An arginine, long, flexible and positively charged, sat on a loop at the binding site of the target, DNA primase from Mucilaginibacter (possibly a single domain of it). Lysines and hydrophobic side chains made up much of the remaining site.

Target sequence: MSSINTNVSSVQINADLVKIVSGYVLLQESRNVLKGNCPFHQDNAASFMVAPAKNIFKCFGCGKEGGPVEFMVLIKNRNITKIQ

Starting minibinder: RRRKFKSKKVEKLYEKYLRLIQRNGGKAAAKYFDEFAEEAEEIVEDEDELDDIMEEFLDDLFRRN

Predicted structure:
């Protein structure tokens, strides 16, 4: 019998949001922001922005915003559905 | 308002693009951000001043409060 090794995402409240988001969203750097298509709504305009110096994101299309914790909550709900 | 800019030209550019992104919503935000950054870089000679301007711009865009 082996214990289940579940590698839960190592999301920390102060984790590097850019690193986390880059695992789910293709980001392109522009000055002090990163941009990509929002993973939470149908987006073709790169409305999803990450501000690395502030460690926050905001989608200007759907309005979702927050830090690493908020992103992980939102993306995990999406990933759970995908697994099913 | 956070801070006065040293250049009135940059101040007007800043307010223009902030308003454009806020009025037009997310589909235009990435485009307008790039345009602001490019135009501001052409006006502002001091890299430290440009960094401050871009940081302030993101603060206004990313209002969390």
């Amino acid at each position: 019998m082996s214990s289940i090794n579940t590698n839960v995402s190592s999301v920390q409240i102060n984790a590097d949001l850019v690193k986390i988001v880059s695992g789910y969203v293709l980001l392109q750097e522009s000055r002090n922001v990163l941009k990509g298509n929002c993973p939470f709504h149908q987006d073709n305009a790169a409305s999803f922005m990450v501000a690395p110096a502030k460690n926050i994101f905001k989608c200007f299309g759907c309005g979702k915003e927050g830090g690493p914790v908020e992103f992980m909550v939102l993306i995990k709900n999406r990933n759970i559905t995908k697994i099913q | 308002r956070r801070r006065k800019f040293k250049s009135k030209k940059v101040e007007k550019l800043y307010e223009k693009y902030l308003r454009l992104i806020q009025r037009n919503g997310g589909k235009a935000a990435a485009k307008y951000f790039d345009e602001f950054a490019e135009e501001a870089e052409e006006i502002v000679e001091d890299e430290d001043e440009l960094d401050d301007i871009m940081e302030e711009f993101l603060d206004d865009l990313f209002r969390r409060n």

All structures and binding effects here came from computation, not experiment. The 65-residue binder met the target mainly through its second and third helices. Each candidate was made from the running best, initially the starting design, and compared with it.

The first candidate carried F33Y in helix 2, where the binder's Phe33 had rested against the target's Ser30, Val33 and Met49. The mutation was predicted to benefit binding and was carried forward. Tyrosine stayed against Val33 and Met49 and hydrogen-bonded to the target's Arg31 backbone, so its hydroxyl probably added a polar anchor while preserving the ring's fit.

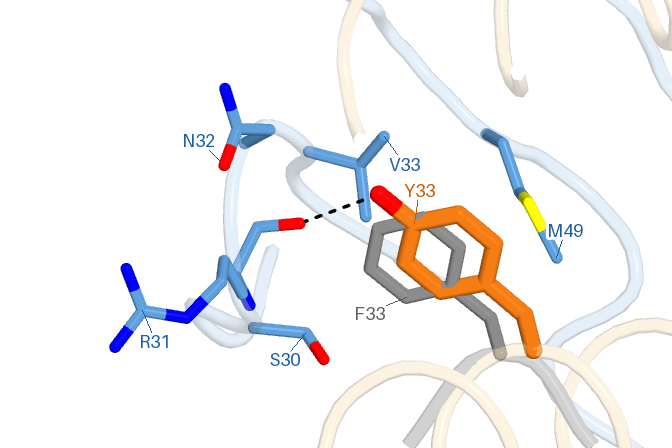
F33Y near the target's Ser30, Arg31, Val33 and Met49, with the old side chain gray, the new one orange and target residues blue. Throughout, dashed lines are the polar contacts of just the one model drawn; the text counts only contacts that most of the models share.

L50I changed a helix 3 leucine that lay against the target's Arg31. This variant was the weaker binder in the prediction. Isoleucine still touched Arg31, but the binder's Glu55 lost a backbone hydrogen bond with the target's Lys54. Branching close to the backbone may have suited this helix less well.

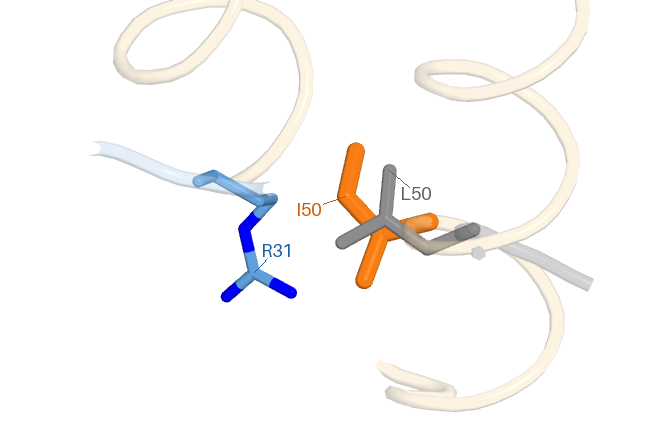
L50I beside the target's Arg31.

G26I replaced a helix 2 glycine whose backbone hydrogen-bonded to the target's Ser47 and Phe60. Carrying it, the binder was expected to be weaker than the running best. Isoleucine touched Phe60 but made neither bond, suggesting that its bulk prevented a close backbone approach in this pose.

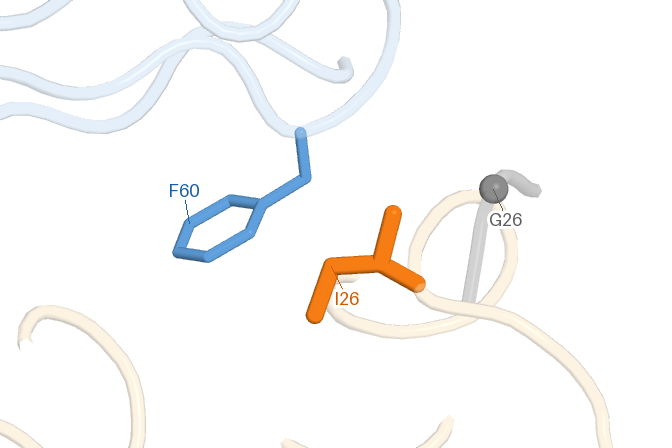
G26I beside the target's Phe60, with the old binder overlaid on the new pose.

D34Y removed a helix 2 aspartate that hydrogen-bonded to the target's Ser30 and formed a salt bridge with its Lys35. In the model, this left the binder far worse at binding. Tyrosine lay against both residues and Met49 and bonded to the target's Ala46 backbone, but apparently none of this made up for the lost charge pair.

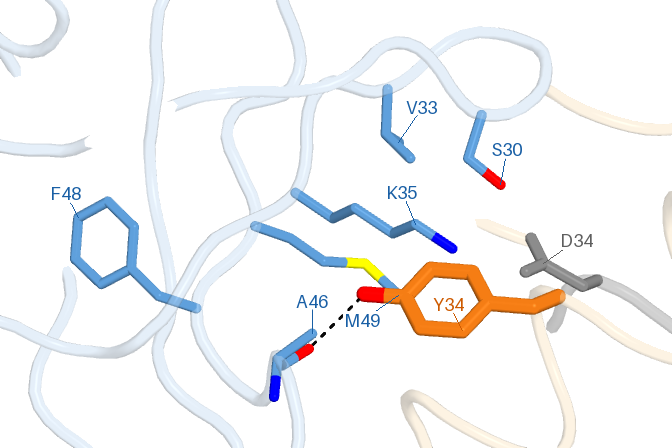
D34Y among the target's Ser30, Lys35, Ala46 and Met49.

A30P and R64L came together. The binder's Ala30 had touched the target's Lys35 and Ala46, with a backbone hydrogen bond to Lys35, while Arg64, in a loop, had no lasting contact. The computed verdict was improved binding, and both were kept. Proline retained the bond and settled against the target's Ser47 and Met49, and Leu64 made a backbone hydrogen bond with the target's Lys58, although the binder's Gly26 lost its bonds. Either mutation, or both, could have supplied the gain.

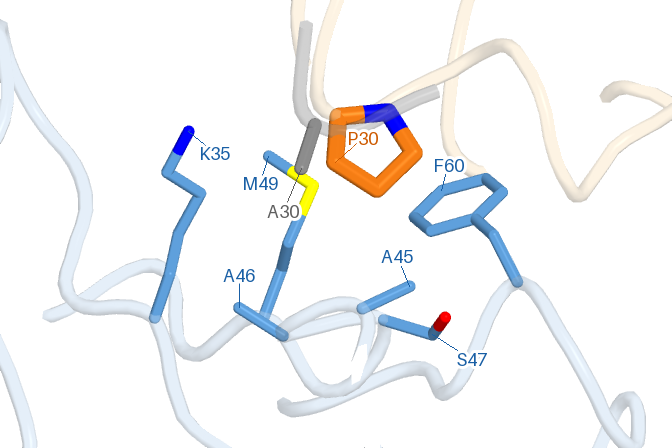
A30P near the target's Lys35, Ala46, Ser47 and Met49.

M54P altered a helix 3 methionine lying against the target's Arg31 and Asn32. It was predicted to be highly detrimental. Proline only grazed Asn32, and the salt bridge from the binder's Glu47 to Arg31 disappeared. Proline lacks methionine's reach and cannot donate a backbone hydrogen bond, so it probably also distorted the helix.

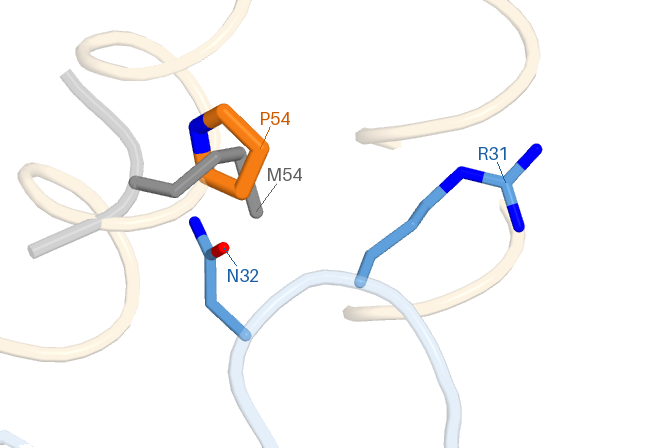
M54P beside the target's Arg31 and Asn32.

K27F and A29Q were paired in helix 2. Lys27 had touched the target's Gly61 and bonded backbone to backbone with its Phe60, against which Ala29 rested. The variant was modelled as a much weaker binder. The new side chains touched the same partners, but that backbone bond vanished, as did the one between the binder's Pro30 and the target's Lys35. Added bulk at either position may have shifted the helix.

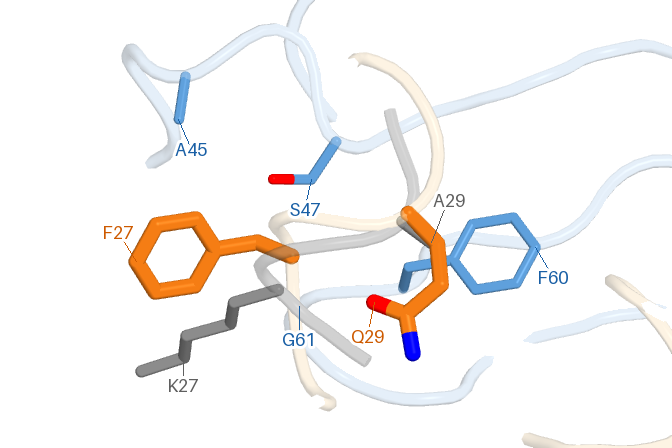
K27F and A29Q near the target's Ser47, Phe60 and Gly61.

A37Y enlarged a helix 2 alanine that touched the target's Arg31. With it, the binder was expected to be far weaker than the running best. The new ring also met Arg31, but the binder's Tyr33 lost both its packing and its hydrogen bond there, as though the two tyrosines competed for space.

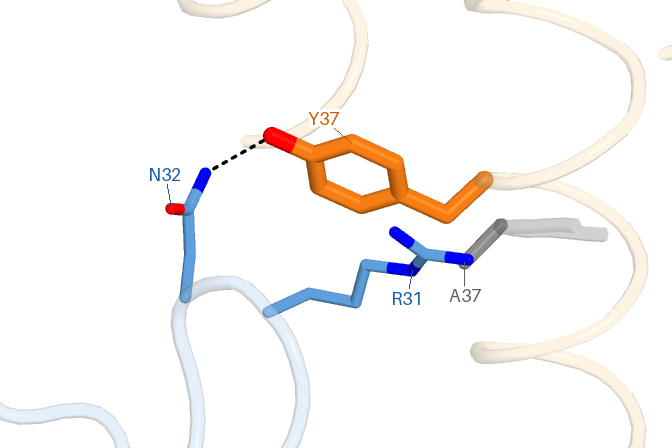
A37Y beside the target's Arg31 and Asn32.

Y33W replaced the tyrosine that bonded to the target's Arg31 backbone and lay against Arg31, Val33 and Met49. In the model, binding became far worse. Tryptophan kept Val33 and Met49 but bonded to the target's Ser30 instead, and helix 3 lost contacts with the target's Asn32. The larger ring seemed to place its hydrogen-bond donor less favorably.

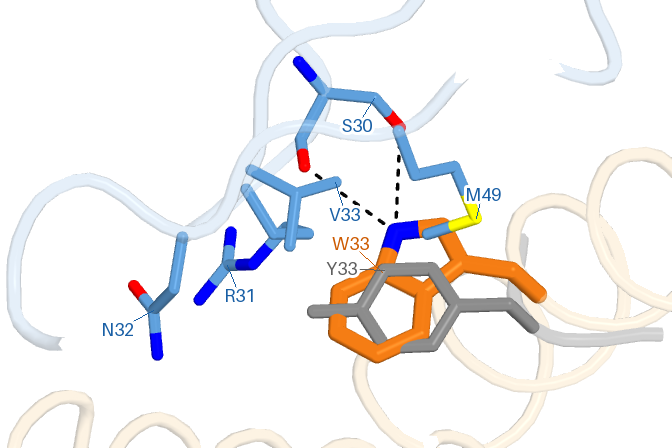
Y33W among the target's Ser30, Arg31, Val33 and Met49.

E41Q neutralized a helix 2 glutamate that lay against the target's Arg31 and formed a salt bridge with it. The predicted verdict was essentially unchanged binding, and the running best stayed. Glutamine hydrogen-bonded to Arg31, which was apparently an adequate substitute.

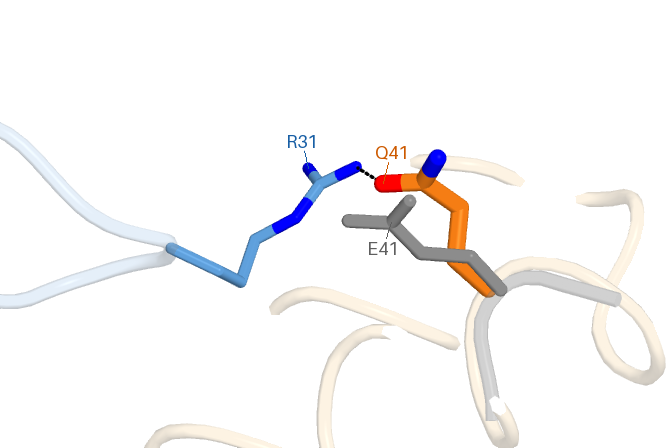
E41Q beside the target's Arg31.

E55D shortened a helix 3 glutamate that hydrogen-bonded to the target's Asn32 and held its Lys54 through a salt bridge and a backbone hydrogen bond. It was predicted to be detrimental. Aspartate kept both links to Lys54 but lost Asn32, probably because it was too short to span the two residues.

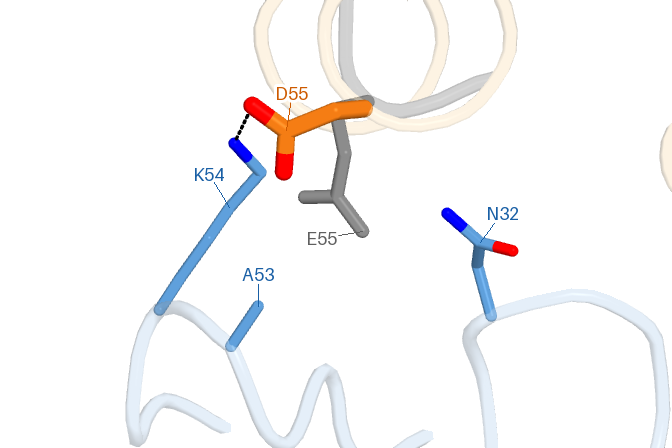
E55D near the target's Asn32, Ala53 and Lys54.

F62W changed a helix 3 phenylalanine nestled against the target's Ile56, Phe57, Lys58 and Phe60. The variant was computed to be a far weaker binder. Tryptophan kept those contacts and also reached the target's Met49 and Ala51, but the binder's Met54 and Glu55 lost hold of the target's Asn32. The bigger ring may have levered the helix out of position.

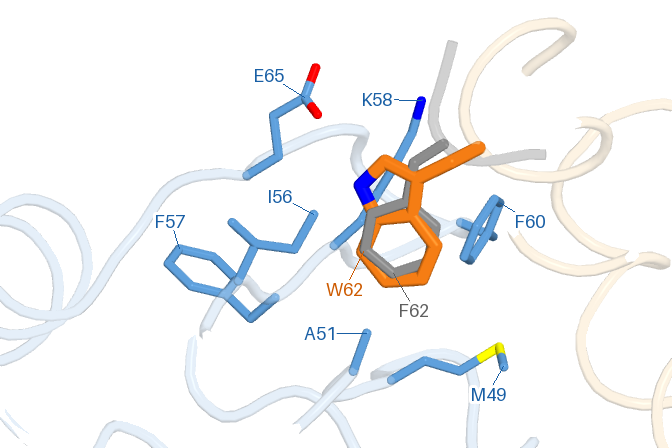
F62W among the target's Met49, Ala51, Ile56, Phe57, Lys58 and Phe60.

E55D was next combined with L61I, changing both the glutamate that spanned the target's Asn32 and Lys54 and a helix 3 leucine resting on its Phe60. Carrying the pair, the binder was expected to be weaker. Isoleucine still touched Phe60, while aspartate kept only the Lys54 salt bridge. Since E55D alone had also fared worse, it could account for the loss.

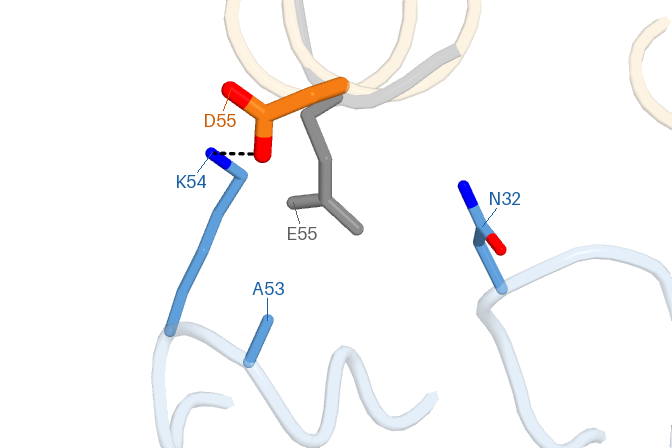
E55D near the target's Asn32 and Lys54, in the candidate also carrying L61I.

Y33Q and E55K replaced the tyrosine spanning the target's Arg31, Val33 and Met49 and the glutamate linked to its Asn32 and Lys54. In the model, they left the binder much worse at binding. Glutamine preserved the bond to the Arg31 backbone but packed only against Met49, and lysine merely brushed Asn32. Losing the ring and reversing the charge near Lys54 were both plausible causes.

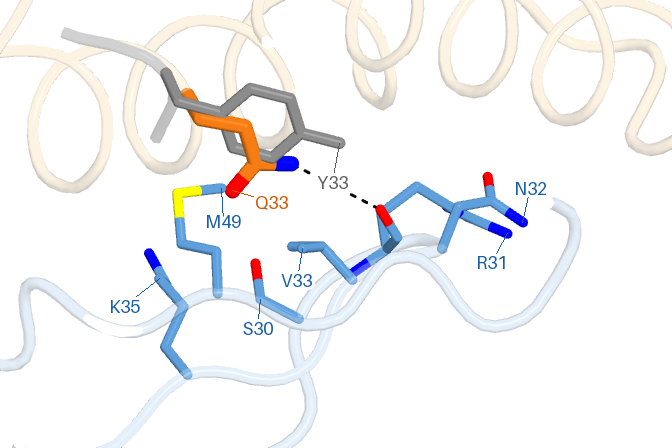
Y33Q near the target's Arg31, Val33 and Met49.

G26V changed the helix 2 glycine, which by now made only a glancing contact with the target's Phe60. The computed verdict was improved binding, and the mutation was kept. Valine also hardly touched Phe60, but the binder's Pro30 now packed against it, so the benefit may have been indirect. Unlike the earlier isoleucine, this smaller side chain arrived when Gly26 no longer had bonds to the target to lose. Size, context or both could explain the difference.

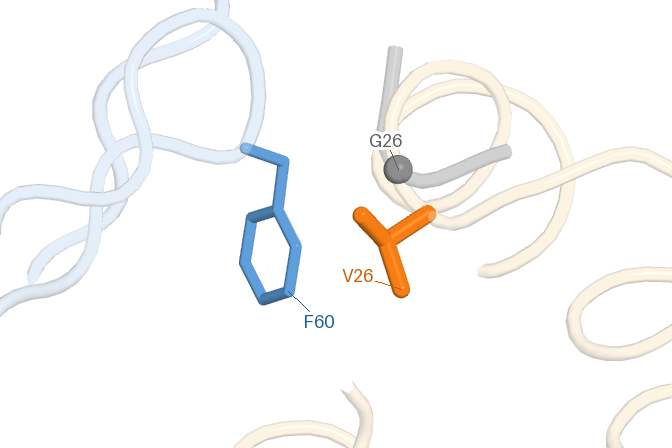
G26V beside the target's Phe60.

E41K and F62L replaced the glutamate paired with the target's Arg31 and the phenylalanine seated on its Ile56, Phe57, Lys58 and Phe60. Together they were predicted to be strongly detrimental. Lysine put a positive charge near Arg31, and leucine lost Phe57 and Phe60 while picking up the target's Lys54. Repulsion, poorer packing or both were probably responsible.

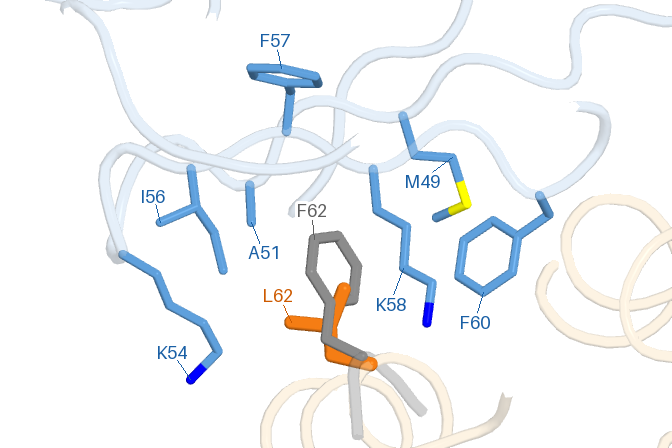
F62L among the target's Lys54, Ile56, Phe57, Lys58 and Phe60.

The best design overall carried G26V, A30P, F33Y and R64L. It was predicted to bind far better than the starting design, and its interface was modelled with confidence.

Final minibinder: RRRKFKSKKVEKLYEKYLRLIQRNGVKAAPKYYDEFAEEAEEIVEDEDELDDIMEEFLDDLFRLN

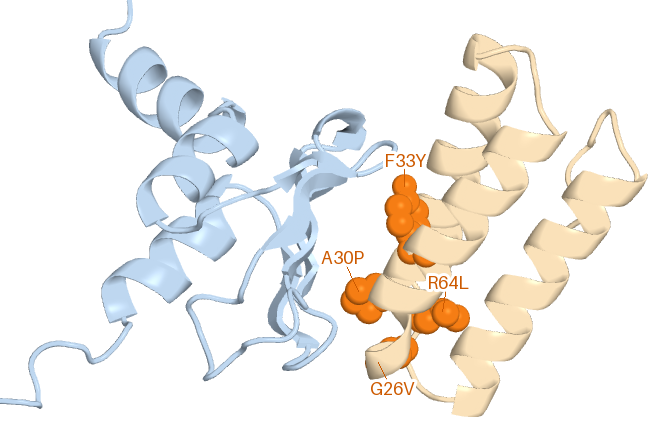
The final complex, with the target pale blue, the binder pale orange and side chains that differ from the start as orange spheres.

Against this target, the predictions favored two well-fitted aromatic side chains on the binder: Tyr33, covering the target's Val33 and Met49 while bonding to its Arg31 backbone, and Phe62, on the target's patch from Ile56 to Phe60. They favored acids facing the target's lysines, with Asp34 at Lys35 and Glu55 at Lys54, the latter long enough to reach Asn32 too. Around the target's Arg31, they preferred the binder's small Ala37, its hydrophobic Leu50 and Met54, and either glutamate or glutamine at position 41. Near the target's Phe60, Val26 was favored in a binder already carrying Pro30 and Leu64.

The predictions argued against tryptophan at binder positions 33 and 62, tyrosine at 34 or 37, and proline at 54. Added bulk at 27 and 29, and lysines facing the target's positive charges, also looked unfavorable, though these appeared only in paired mutations.